Mutational analysis of a minibinder against a Bacillaceae diadenosine tetraphosphate hydrolase

The starting design, an 88-residue minibinder, rested its first helix and a face of its β-sheet against a helix near the C-terminus of the target, diadenosine tetraphosphate hydrolase from Bacillaceae. All structures and binding changes reported here were computed, not measured.

Target sequence: MESSLSNNKRGIAVVCNICEKHRNNEHILYEDNHWIVSMGPYESQVQGYIYLEPKRHIENWTEFNEDELLEMGKLIKKVESTIKRILDIDRLYVVTISEAVRHIHLHLIPREVGGEVRGLSLIEKATQQKASNMEMTMREFKSYENKIVLFLSD

Starting design: RTKAAVLEKYLARFRAAGNLVVEVPFTGSDGNSYRAFIVYEGDLVNVFVLNEDIDDAAVVDDDEEADEGDEFDASQNDDGTFDVTVRR

The predicted pose of the binder on its target:
């Protein structure tokens, strides 16, 4: 009997990239009882791009419990406050899609004051994860990540 | 949950991944006790500084050449924050 498979809602994928990322502690900026805040990919070239990911593997909004829902709003507010300490942003976009990775998650996409790429074009840039110009260096990306970790502890 | 505890938890992840973390205690120009944490992550160097007297922390910008052999200094600003300098 193969004990590595946790699937028994028949038809649920055995491997989830988000669950695996959480188990491996990859790119985690902050966590509370129900949520993990993780860094968006460098390849998107959108500074401050952040994921909010529930710890439970759920795929539909109707599967959230009450505590998860209450914490989500507070966490979005906390993340925006943190981003504003580092970047001069005018808007924070919050987007839920979860098509390729069924584990539900929120994309938090800041739009900087004066930013020319905005709206749907900015959402597409962030979520495609493959920018044509790599103006942000890996050093700048890591510096931002480090600052977010420290400020989210507030 | 102190800044020291948050930083230590974050640094533990670098250590678990096999990255060298070097700690450098120093006294700042303001008389406070500080500790620099130099994290070697591949070709990148990340430097954090903890003010041990007021439990505050900062990331050192422009630290790509910082090493455990460098001298560090820090001083607290009038608004309660602190600045860090690396003498190379």

On the binder's helix, K3 paired with target D154, V6 lay against target S153, Y10 met target N146 and V149, and R13 reached target N25 and I28. From the sheet, L44, N46, F48, A57 and V59 covered the target between R139 and L150. Binder E41 and D61 formed salt bridges with target K142 and K147, respectively. Mutations below always refer to the binder.

In trial 1, K9→R/Y10→R scored far below the starting design. Y10 had hydrogen-bonded to target N146 and packed against it and V149, whereas K9 only grazed target E31. The variant could not be placed reliably, so its contacts offered no explanation.

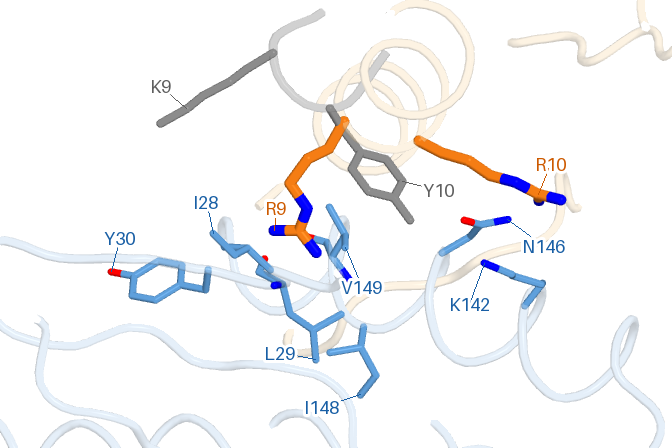
K9→R/Y10→R overlaid on the earlier pose near target N146 and V149, with old side chains gray, new ones orange and target residues blue. Throughout, dashed lines are the polar contacts of just the one model drawn; the text goes by what most predictions agree on, which may be fewer bonds.

Trial 2, Y10→R/T27→E/D62→Y, was predicted to be beneficial and became the current lead. R10 kept the contacts with target N146 and V149 and added a salt bridge to target E145, a plausible fit for a long side chain with a charged tip. Y62 gained a backbone hydrogen bond to target R139, binder L44 picked up target M138, and position 27 stayed off the interface. No mutation could be credited alone, but arginine at 10 was evidently not enough to explain trial 1.

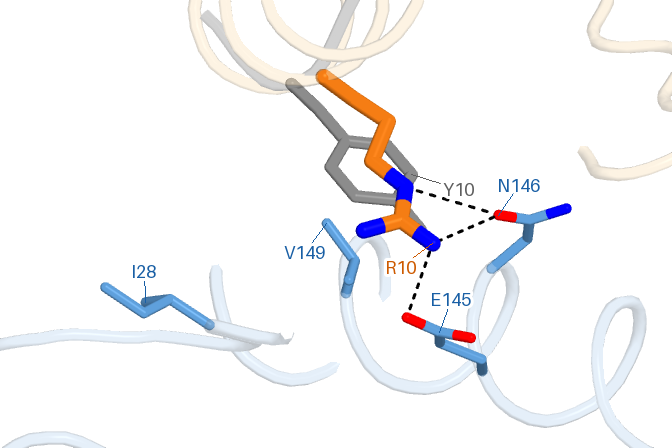
Y10→R beside target E145, N146 and V149.

R10→N/Y62→A, in trial 3, was expected to reduce affinity. N10 lost all of the arginine's contacts, probably being too short and lacking the charge to pair with target E145. A62 only brushed target R139, without the backbone hydrogen bond.

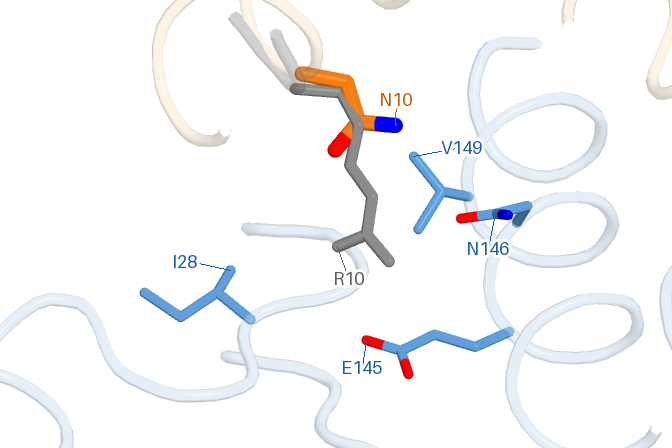
R10→N with target E145, N146 and V149.

Trial 4 introduced L44→A/Y62→F and scored below the current lead. Leucine had packed against target M138 and R139, which alanine no longer reached, suggesting that this patch favors a larger side chain. The backbone hydrogen bond from position 62 also disappeared, as did contacts of binder K3 and A57 with target L150.

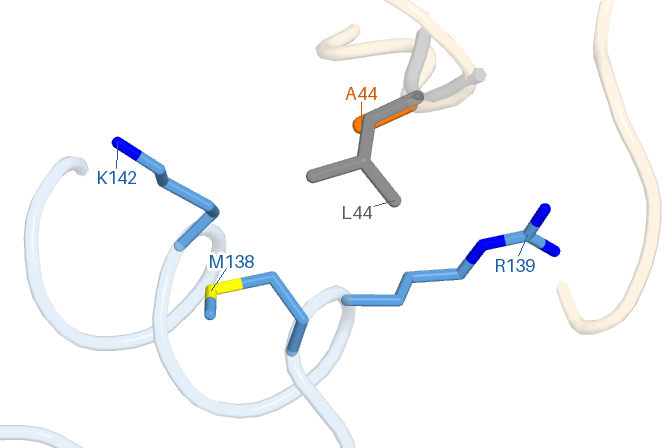
L44→A near target M138, R139 and K142.

The variant in trial 5, R1→E/N46→F, was expected to be a stronger binder and took over as the current lead. Position 46 traded a hydrogen bond to target N146 for packing against target K142, whose aliphatic stem can accommodate an aromatic ring. Position 1 had only marginal contact with target S153 before and after. The new packing was the likelier cause, though it was not tested alone, and the gain came despite binder D61 losing its hydrogen bond to target S143.

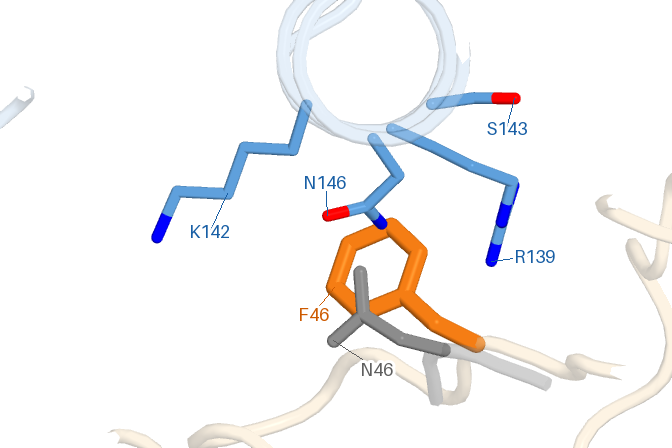
N46→F among target R139, K142, S143 and N146.

For trial 6, L7→Q/E41→R was predicted to be strongly deleterious. E41 had packed against target K142 and formed a salt bridge with it, so the charge reversal probably turned attraction into repulsion. The binder adopted a different pose, with R41 hydrogen-bonded to the backbone of target L29. Q7 lost the leucine's faint contact with target L150.

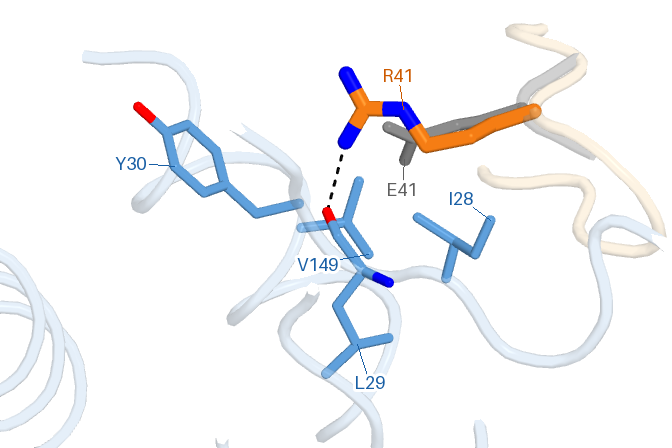
E41→R near target I28, L29 and Y30, with the old binder overlaid on the new pose.

V6→T/R13→Q/L44→E scored below the current lead in trial 7. The more polar T6 retained target V149 and S153 but lost L150, and Q13 lacked the arginine's hydrogen bond to the backbone of target I28. E44 formed a salt bridge with target R139 but gave up M138. The added charge pair apparently did not offset these losses.

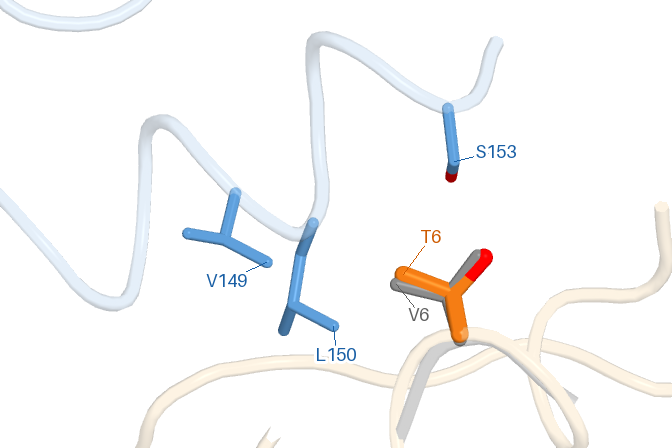
V6→T beside target V149, L150 and S153.

Trial 8, V59→P/D61→E, was expected to reduce affinity sharply. P59 packed against target K147 and L150, where valine had covered N146 and K147, and E61 preserved the salt bridge to target K147. These modest shifts did not explain the size of the drop. Proline lacks a backbone amide hydrogen and may have disturbed the strand.

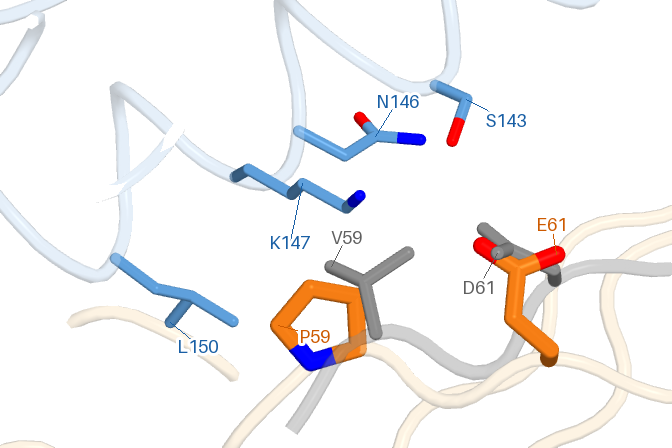
V59→P/D61→E along target S143, N146, K147 and L150.

In trial 9, K3→I/F48→S scored far below the current lead, with no dependable pose. Despite lying near the like-charged target R85, K3 had paired with target D154 and hydrogen-bonded to the backbone of L150, which an isoleucine side chain cannot do. Serine removed the ring that had covered target N146. Either loss could have been responsible.

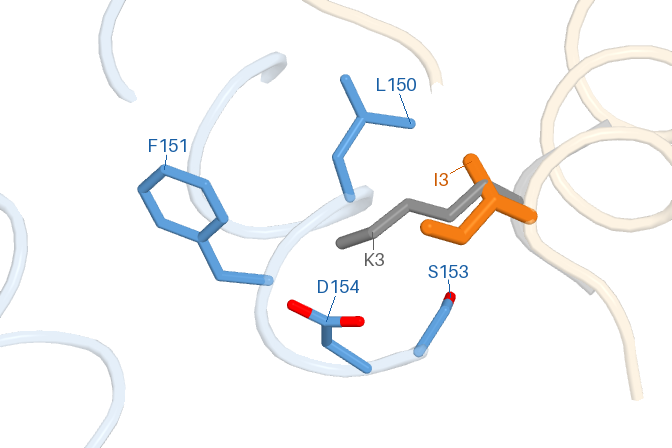
K3→I near target L150, F151, S153 and D154.

The combination R13→N/L44→Q/Y62→F in trial 10 was expected to be a much weaker binder. N13 no longer reached the backbone of target I28, and Q44 kept target R139 but lost M138, as glutamate had. F62 made the backbone hydrogen bond to target R139, which had faded to a slight contact in the current lead, but this did not rescue the variant.

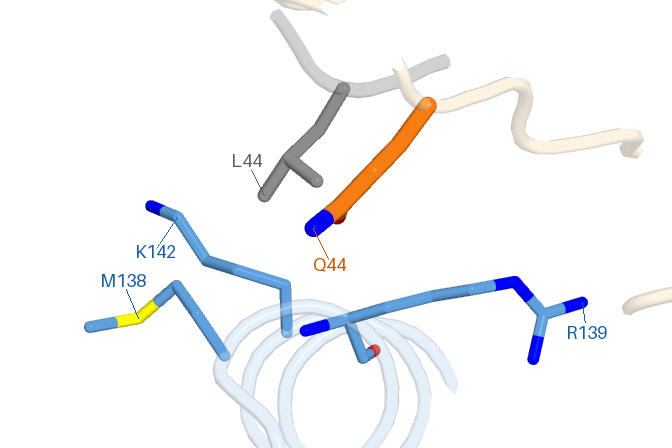
L44→Q with target M138, R139 and K142.

F48→L/A57→L, in trial 11, was predicted to be highly deleterious. F48 had rested on target N146 and A57 on target L150, and the variant had no reliable placement. Both positions remained hydrophobic, so shape may have mattered, through loss of the flat ring or crowding at position 57.

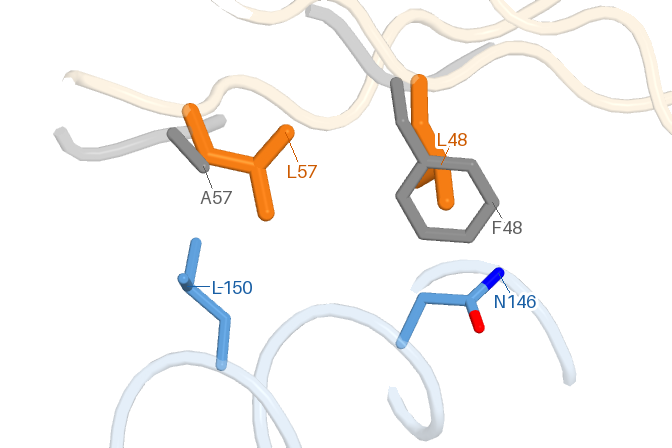
F48→L/A57→L beside target N146 and L150.

Trial 12 tested R10→N/L44→S, which scored far below the current lead. Its binding mode was uncertain. The mutations shortened both the side chain spanning target E145, N146 and V149 and the one covering target M138 and R139, consistent with the declines in trials 3 and 4.

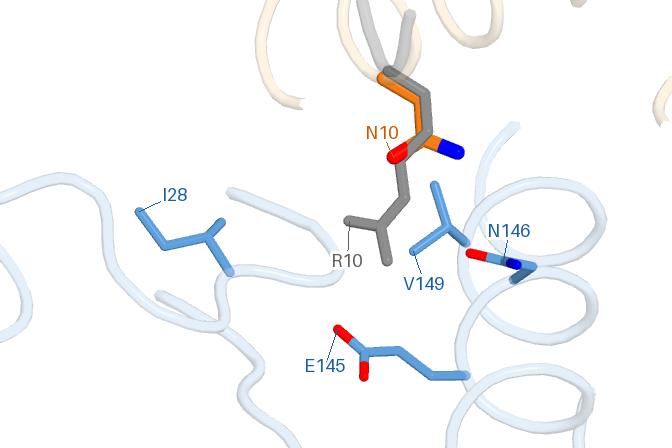
R10→N near target I28, E145, N146 and V149.

V6→T/L44→E was expected to lower affinity in trial 13. T6 held only target S153, losing V149 and L150, while E44 again exchanged target M138 for a salt bridge with R139. The decline in trial 7 therefore did not require R13→Q, and hydrophobic packing appeared to matter at position 6, position 44 or both.

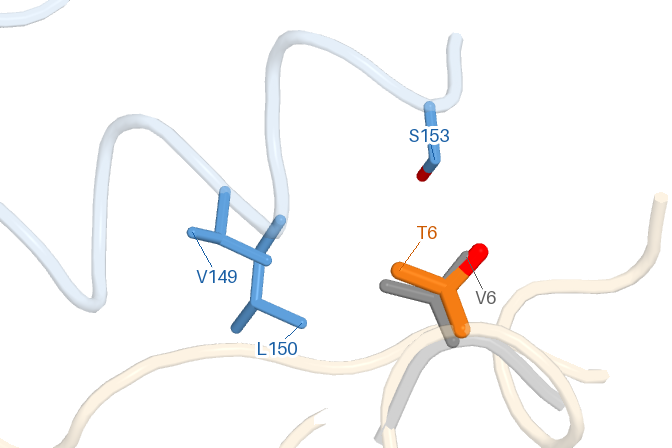
V6→T facing target V149, L150 and S153.

In trial 14, F14→M/V59→K was predicted to be markedly deleterious and yielded no trustworthy pose. F14 had only skimmed target N146, whereas V59 had packed against target N146 and K147. Placing a lysine next to that target lysine may have caused repulsion.

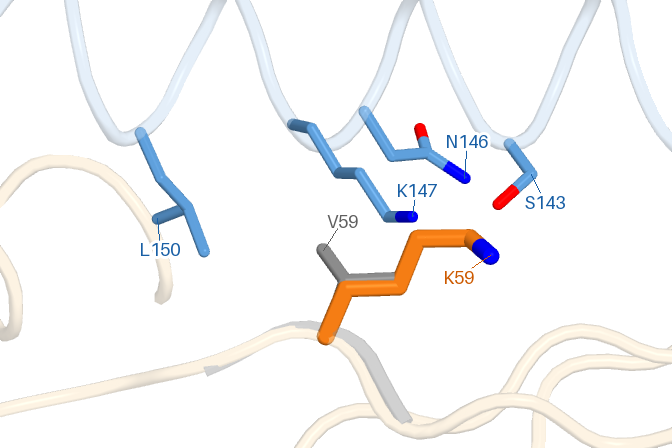
V59→K overlaid on the earlier pose near target N146, K147 and L150.

K9→R/Y62→F, in trial 15, was predicted to be neutral. Neither residue at position 9 made a steady contact. F62 formed the backbone hydrogen bond to target R139, an interaction that needs no tyrosine hydroxyl. The current lead was retained, and the apparent tolerance of F62 pointed toward the position 44 and 13 mutations as causes of the losses in trials 4 and 10.

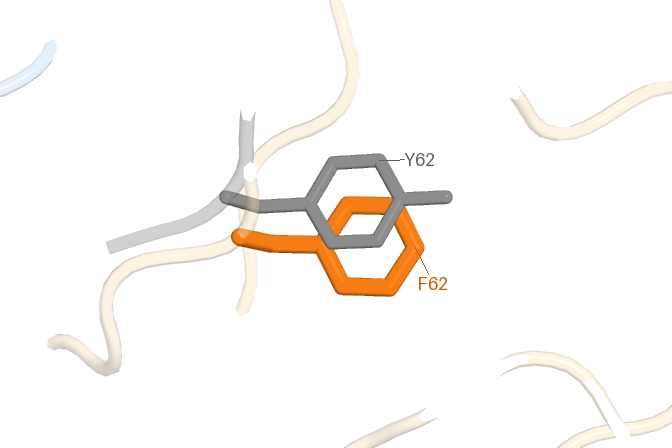
Y62→F, with no target residue close enough to be drawn.

Trial 16, R13→Q/F48→Y, scored well below the current lead, by a large margin. Y48 kept its packing on target N146 and added a hydrogen bond to it, but Q13 lost the bond to the backbone of target I28. Binder V6 and E41 also lost packing on target V149 and K142, respectively, so the hydroxyl may have shifted the fit.

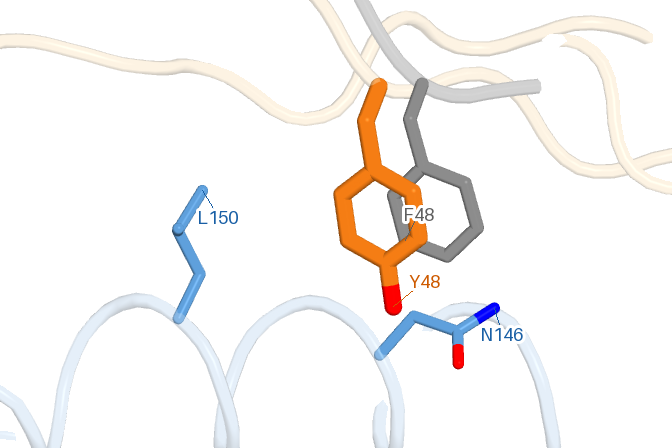
F48→Y beside target N146 and L150.

With K3→N/F14→S, trial 17 was expected to give a far weaker binder. N3 hydrogen-bonded to target S153 in place of the lysine's links to D154 and the L150 backbone. S14 made no steady contact, and binder R10 lost target E145 and V149, suggesting that the binder's helix had loosened against the target.

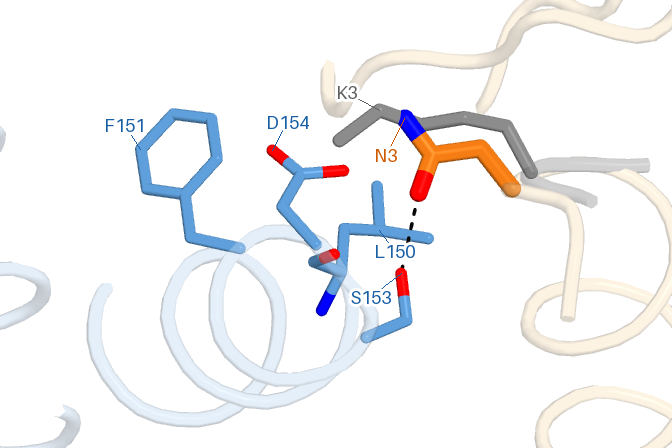
K3→N among target L150, F151, S153 and D154.

In trial 18, F14→Y/A74→V was expected to enhance affinity and became the current lead. The added hydroxyl turned a glancing contact with target N146 into a hydrogen bond while preserving the ring. Position 74 remained away from the target, making Y14 the more plausible source, although an indirect effect of V74 was not excluded.

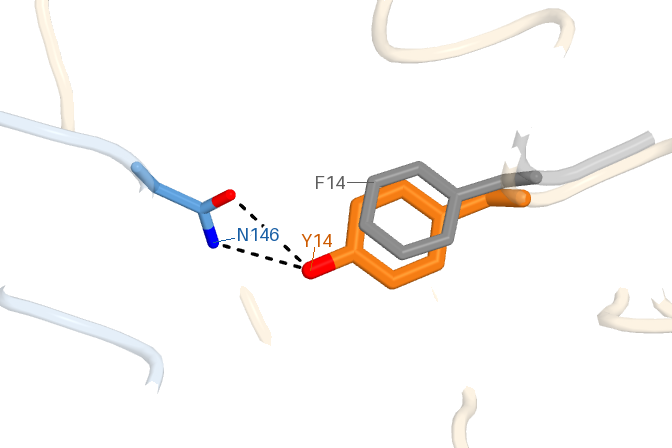
F14→Y beside target N146.

The best design overall carried R1→E/Y10→R/F14→Y/T27→E/N46→F/D62→Y/A74→V. It scored far above the starting design, and its interface was predicted with confidence.

Final design: ETKAAVLEKRLARYRAAGNLVVEVPFEGSDGNSYRAFIVYEGDLVFVFVLNEDIDDAAVVDYDEEADEGDEFDVSQNDDGTFDVTVRR

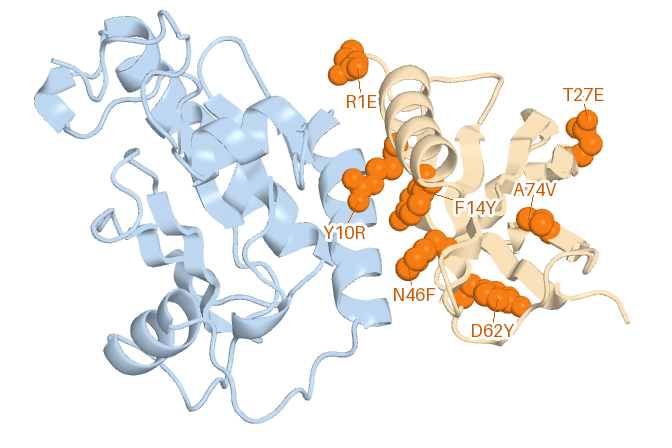
The final complex, with the target pale blue, the binder pale orange and side chains that differ from the start as orange spheres.

Because every trial combined mutations, preferences at single positions remained inferences. The predictions favored a binder that surrounded target N146 with hydrogen bonds from R10 and Y14 and packing from F48 and V59. They favored hydrophobic side chains along the same target helix: V6 on target V149 and L150, L44 on target M138 and R139, F46 on target K142 and a small A57 on target L150. Complementary charges bordered this core, with binder K3, R10, E41 and D61 facing target D154, E145, K142 and K147, respectively, while the long binder R13 reached the backbone of target I28. The predictions argued against shortening the basic residues at 3, 10 and 13, placing small or polar residues at 44, making position 6 polar, replacing F48, enlarging A57, and introducing positive charge at 41 or 59 or proline at 59.